Interviewer: The target is a CENP-V/GFA domain-containing protein from an unclassified Novosphingobium.

Target sequence: MRILQGSCLCGACTYEVEDDFEYALICHCSQCRRATGAGSKPFAGIRAERLRVHAPERLLRYGESGESGEGERGSHDGHCARCGSLLFSLVRKQRYVHVTLGTLLDSPTIRPSAHIFAGSKADWDPICDGLPMFDAFPPD

Starting minibinder: GEETPFERELSPHDRALYHDVRRQARRIIRRARREGFRRSERELAFIRVLLPLLKVFERPDLEAELAEVQRRML

This is the structural model for those sequences.
């Protein structure tokens, strides 16, 4: 099994993940745009146990209000506490992880295959790749 | 409607995605049943995305129907 290396911008947070993602998508929801500071979040999903974070104490874990108070037990985003890079999101009671593709140092075999929440797309960030678009709006 | 137990456990964000996935899968299935299985590259691109997501969202019924549509288009 090929193992991919990932890192935040400053190098303080690194991880390994199996090159066996189940899906890869580009999310245009407002949460993803604000969490990354970009027009979208390209990500890939895999079972959470396939991701190994090397220095988890260096993460800043963020969830919406009540989940932030639960810390590492609920669904949340993992940012580097030093530089802020959004490395991954744990979802579905931490059964799955969404790896932020821009933090991978090695190219995954999978490629994004669709845009989701395209109805929430920033109007300054055109989609030009011809991939399928799912236009629903996420909850605020 | 008739939420399954699995659907009730989805976050609001995942539930919205699931509803979109389910809607698109049903749209393609209904169109194929009504109009036939003529090869459509646009729909094949959607099906390639929908099949793994239907598995993630535990809809083997829709996954099987959509896989049959895909097979007959190819």
């Amino acid at each position: 099994m090929r193992i991919l290396q990932g890192s935040c911008l400053c190098g303080a947070c690194t991880y390994e993940v199996e090159d066996d993602f189940e899906y890869a998508l580009i999310c245009h929801c407002s949460q993803c745009r604000r969490a990354t500071g970009a027009g979208s979040k390209p990500f890939a999903g895999i079972r959470a146990e396939r991701l190994r974070v090397h220095a988890p104490e260096r993460l800043l874990r963020y969830g919406e209000s009540g989940e932030s108070g639960e810390g590492e037990r609920g669904s949340h985003d993992g940012h580097c506490a030093r530089c802020g890079s959004l490395l991954f999101s744990l979802v579905r009671k931490q059964r799955y992880v969404h790896v932020t593709l821009g933090t991978l140092l090695d190219s995954p075999t999978i490629r994004p295959s669709a845009h989701i929440f395209a109805g929430s797309k920033a109007d300054w960030d055109p989609i030009c790749d011809g991939l399928p678009m799912f236009d629903a709006f996420p909850p605020d | 409607g008739e939420e399954t137990p699995f659907e009730r456990e989805l976050s609001p964000h995942d539930r919205a995605l699931y509803h979109d996935v389910r809607r698109q899968a049903r749209r393609i299935i209904r169109r194929a049943r009504r109009e036939g299985f003529r090869r459509s590259e646009r729909e094949l691109a959607f099906i390639r995305v929908l099949l793994p997501l239907l598995k993630v969202f535990e809809r083997p019924d829709l996954e099987a129907e959509l896989a049959e549509v895909q097979r007959r288009m190819l």

All structures and binding outcomes here are computed, not measured. What does the binder change V49A do in the first trial?

Designer: V49A ranks better and becomes the working design. On helix 2, valine rests against target S113, A114 and F134, while alanine keeps S113 and F134. Elsewhere, binder E9 gains a salt bridge to target K93, and binder P52 and V56 meet target Y23 and Y96, respectively. The smaller side chain may let the helix settle more comfortably.

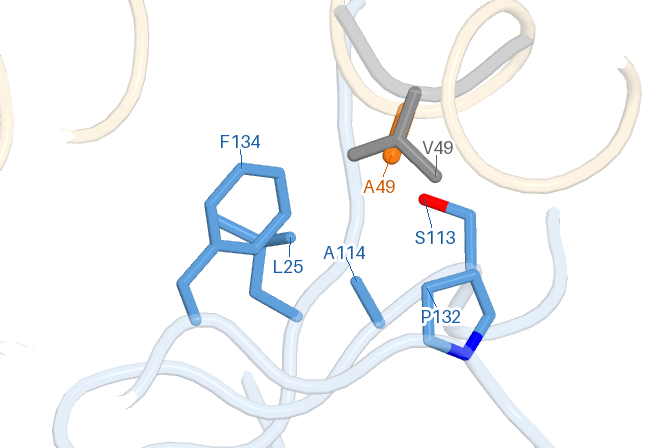
V49A beside target S113, A114 and F134, with the old side chain gray, the new one orange and target residues blue. Throughout, dashed lines are the polar contacts of just the one model drawn; some don't hold up in repeat predictions, and the text doesn't count them.

Interviewer: What about P12R/D20E, on helix 1?

Designer: P12R/D20E is predicted to bind more tightly, so both changes carry forward. Position 12 trades proline's contact with target P139 for a salt bridge to D140. Glutamate 20 stays against target F134 and A136, keeping aspartate's hydrogen bond to the D135 backbone but not to that of A136. Either change could be responsible.

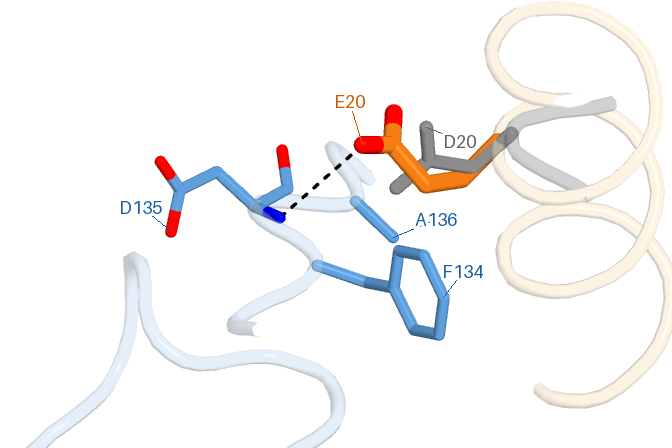
D20E with target F134, D135 and A136.

Interviewer: How does F46L/A49Q fare?

Designer: F46L/A49Q ranks far worse. In the working design, these helix 2 residues flank target F134, with binder F46 also on P132 and binder A49 on S113. The variant cannot be placed reliably, so its contacts are unknown. Glutamine may be too large and polar for alanine's spot, but this trial doesn't isolate it.

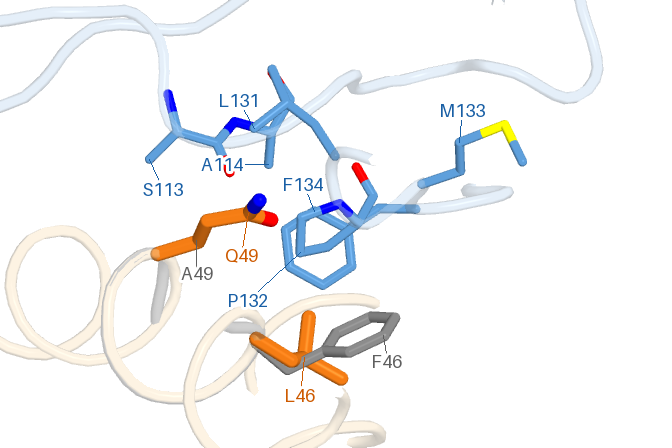
F46L/A49Q overlaid on the earlier design's pose, near target S113, P132 and F134.

Interviewer: And L53F/E58R?

Designer: L53F/E58R scores far below the working design. Phenylalanine 53 meets target Y23 and L25 as leucine does, but neighbouring binder P52 loses Y23. Loop position 58, previously without a lasting contact, now puts a positive charge near target R95. Repulsion, crowding by the ring, or both could explain the drop.

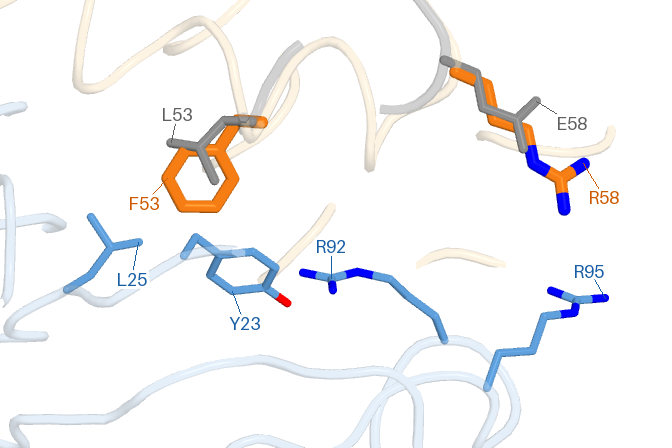
L53F/E58R with target Y23, L25, R92 and R95.

Interviewer: What happens with L50F/E58S?

Designer: Computed binding goes down sharply with L50F/E58S. On helix 2, leucine 50 contacts target F134, and phenylalanine also reaches L25 and I116. Serine 58 finds no steady partner. Despite some gains elsewhere, binder E20 and Q24 lose target F134, and binder F46 loses target P132. The ring may wedge that patch apart.

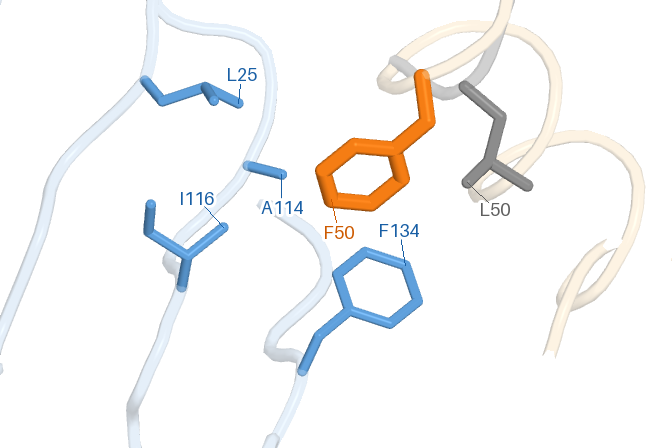
L50F among target L25, A114, I116 and F134.

Interviewer: What does E20Y do on its own?

Designer: E20Y ranks worse. Tyrosine lies along target F134, D135 and A136 but lacks glutamate's hydrogen bond to the D135 backbone, and binder Q24 loses F134. The added ring surface apparently doesn't repay those losses.

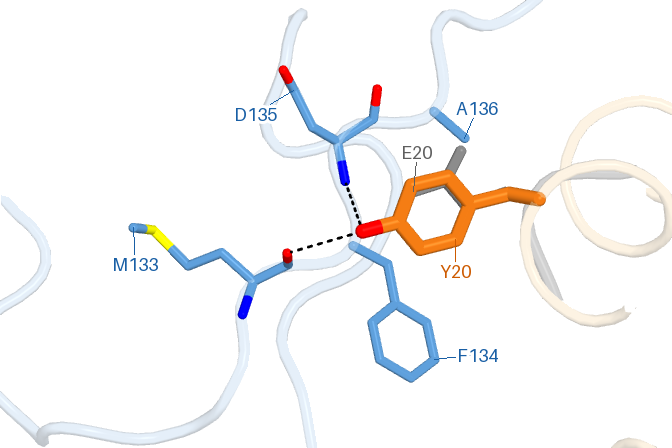
E20Y alongside target M133, F134, D135 and A136.

Interviewer: And a smaller residue there, E20S?

Designer: E20S is predicted to bind much more weakly. Serine keeps only target A136, giving up both F134 and the hydrogen bond to D135. It is probably too short to span the gap.

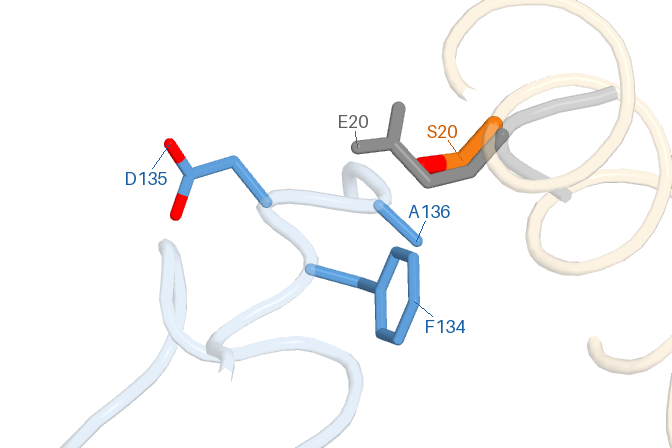
E20S near target F134, D135 and A136.

Interviewer: How about E20W/F57E?

Designer: E20W/F57E ranks far worse. It replaces the hydrogen-bonding glutamate with a bulky ring, and swaps a helix 2 phenylalanine that grazes target R92 for an acid. No trustworthy binding arrangement emerges, so contacts cannot show which change does the damage.

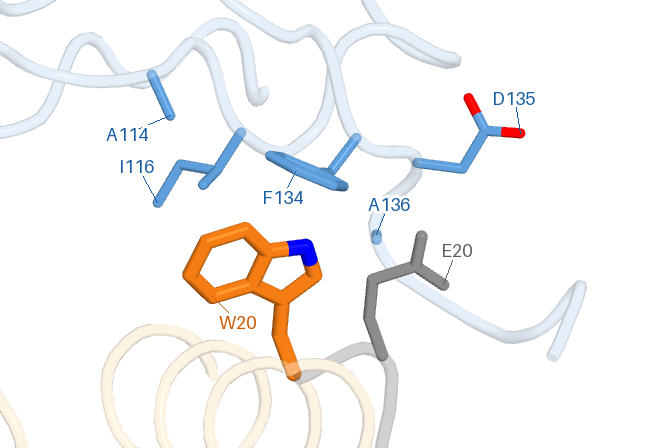
E20W with target I116, F134, D135 and A136.

Interviewer: What comes of A49G?

Designer: A49G sends computed binding steeply down. Alanine sits against target S113 and F134, whereas glycine only skims them. Some contacts appear elsewhere, but binder A16, Q24 and A45 lose target F117, F134 and P132, respectively. Alanine's methyl seems to fill a small space that valine overfills, and glycine may also loosen the helix.

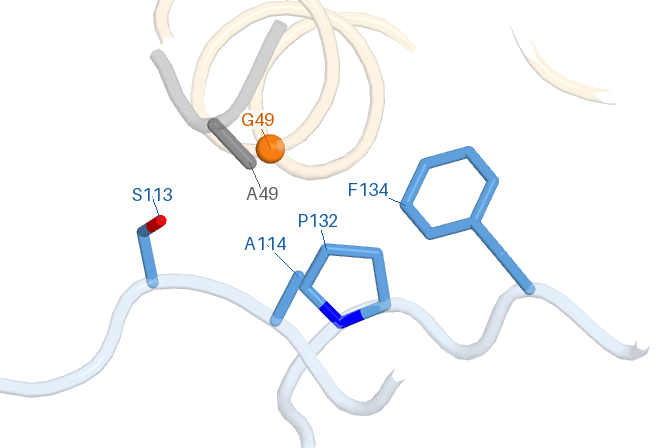
A49G beside target S113, A114, P132 and F134.

Interviewer: Where does S11R/H19R land?

Designer: S11R/H19R scores above the working design and replaces it. Neither original helix 1 residue has a lasting target contact. Arginine 11 still has none, and arginine 19 only brushes target P139. Further off, binder T4 gains target S65 and binder F6 gains Y62 and G63, while binder A16 and L53 lose target F117 and Y23. Added positive charge might suit the target's acidic loops, but the direct contacts don't explain the gain.

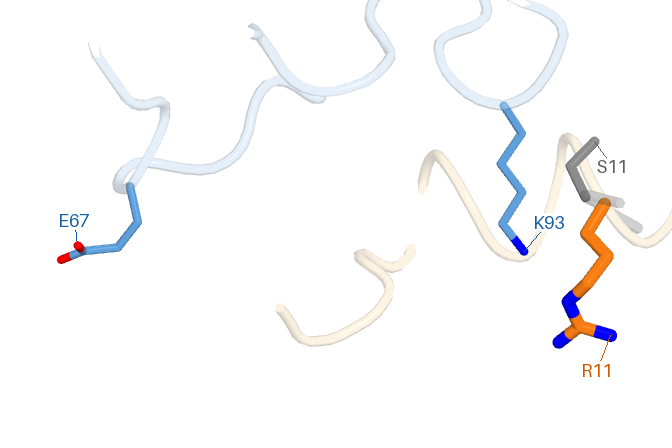
S11R with target E67 and K93.

Interviewer: What about R12Y/E20N?

Designer: R12Y/E20N is predicted to bind far more weakly. In the current working design, arginine 12 hydrogen-bonds to the target's P139 backbone and contacts D140. Tyrosine exchanges these for target P138, which binder H13 loses. Glutamate 20 now contacts only target F134, and asparagine adds A136 and a bond to the D135 backbone. That casts suspicion on position 12, though the lost charge at 20 could also matter.

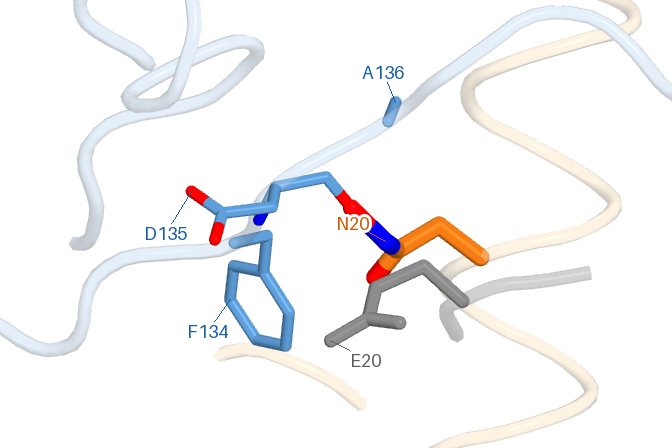
E20N next to target F134, D135 and A136.

Interviewer: How does T4S/A16W compare?

Designer: T4S/A16W ranks about the same, so the working design stays. On helix 1, tryptophan turns alanine's glancing contacts with target F137 and P138 into firmer ones, while loop residue 4 loosens its hold on target S65. The effects may cancel, or both may be small.

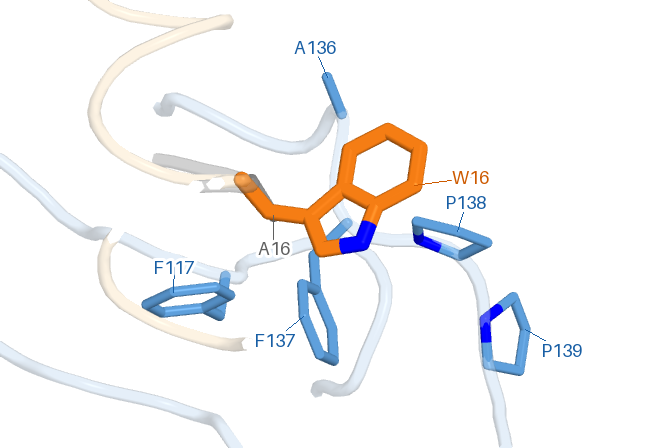
A16W near target F117, F137, P138 and P139.

Interviewer: And E9D/F46V?

Designer: Computed binding is essentially unchanged with E9D/F46V, which isn't kept. Either acid at helix 1 position 9 only grazes target Q31, and valine 46 retains phenylalanine's contacts with target P132 and F134. An aromatic ring seems unnecessary there.

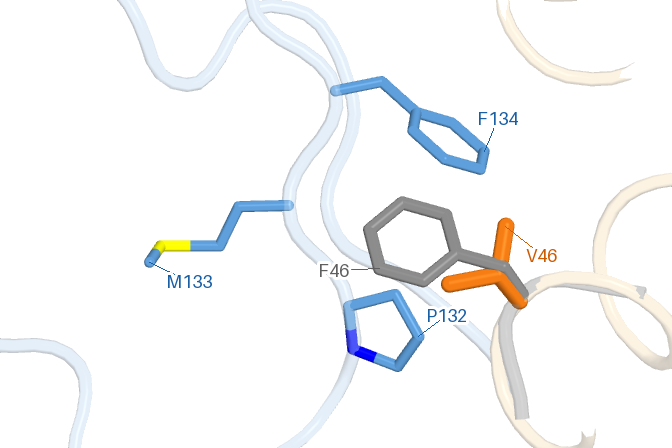
F46V with target P132, M133 and F134.

Interviewer: What does a charge there do, with F46E?

Designer: F46E scores about level with the working design and isn't adopted. Glutamate keeps target P132 but loses F134. This tolerance suggests a partly exposed position, and points to A49Q as the likelier problem in F46L/A49Q.

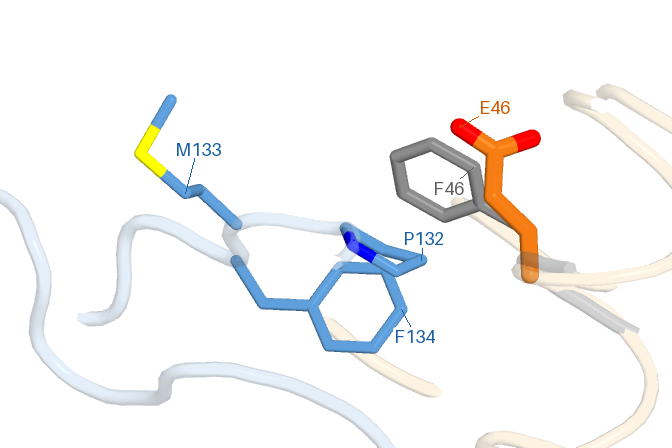
F46E beside target P132, M133 and F134.

Interviewer: What happens with H13S?

Designer: H13S ranks far worse. From helix 1, histidine nestles among target C29, F117 and P138, while serine keeps just a faint touch on F117. Binder T4 also loses target S65, and binder R12 its bond to target P139. The ring probably anchors this end of the helix between target loops.

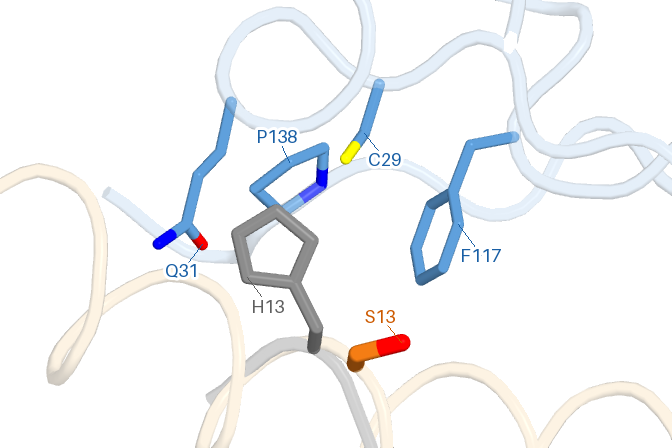
H13S among target C29, Q31, F117 and P138.

Interviewer: How does E20F/V56M do?

Designer: E20F/V56M scores far below the working design. Phenylalanine 20 extends beyond target F134 to D135, A136 and P138. On helix 2, methionine 56 keeps valine's contact with target Y23 and adds R92, including a backbone hydrogen bond. These gains don't explain the drop. Binder Q24 loses target F134 and binder R12 its bond to target P139, so the bulk may displace more useful interactions.

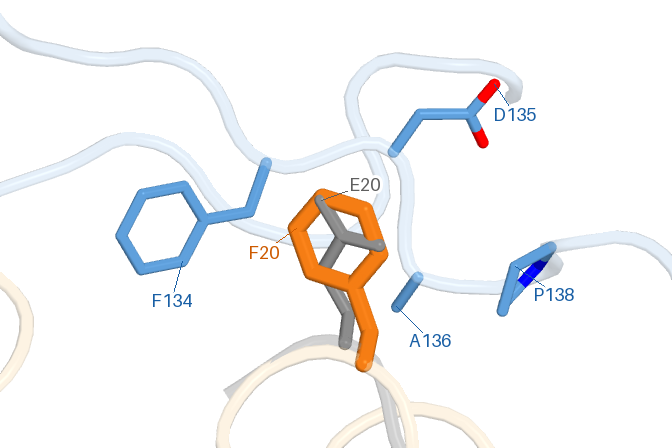
E20F with target F134, D135, A136 and P138.

Interviewer: And E3M/F46Y?

Designer: E3M/F46Y leaves computed binding about where it is and isn't carried forward. Loop position 3 has no stable target contact either way. Tyrosine 46 keeps target P132 and F134 and adds a hydrogen bond to the M133 backbone, while binder R12 loses its bond to target P139. Position 46 again looks tolerant.

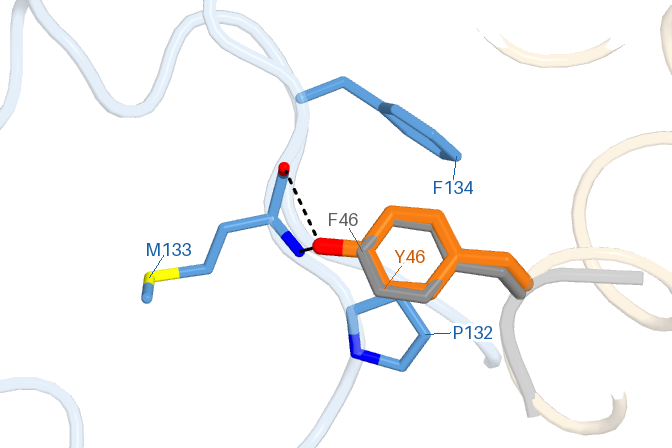
F46Y near target P132, M133 and F134.

Interviewer: Which design ranks best overall?

Designer: The one carrying S11R/P12R/H19R/D20E/V49A. It ranks far better than the start, and its interface is predicted with confidence.

Its sequence: GEETPFERELRRHDRALYREVRRQARRIIRRARREGFRRSERELAFIRALLPLLKVFERPDLEAELAEVQRRML

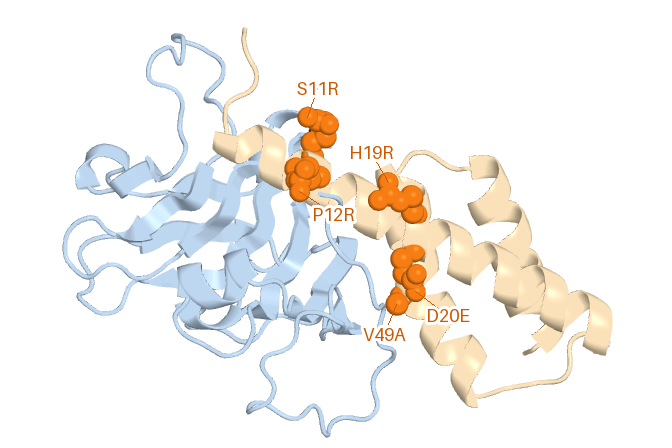
The whole final complex, with the target pale blue, the binder pale orange and side chains that differ from the start as orange spheres.

Interviewer: What does this target want from a binder?

Designer: The predictions favor two helices gathered around target F134, which meets binder E20, Q24, F46, A49 and L50. Position 49 does best with alanine, ahead of both valine and glycine. Position 20 favors glutamate's long, flexible, acidic side chain over serine or tyrosine, and the paired changes that remove it also rank far worse.

On helix 1, they favor histidine 13 against target C29, F117 and P138, and arginine 12 near target P139 and D140. Arginines 11 and 19 are favored as a pair, for unclear reasons. Nonpolar binder residues extend the modelled interface: F6 at target Y62, L17 at target I116 and F117, and P52, L53 and V56 over target Y23 and L25. Binder position 46 accepts varied chemistry.

The predictions argue against trimming binder positions 13 or 20 to serine, or 49 to glycine. Less certainly, since the evidence comes from paired changes, they also disfavor tyrosine at 12, glutamine at 49, phenylalanine at 50 or 53, and a positive charge at 58 beside target R95.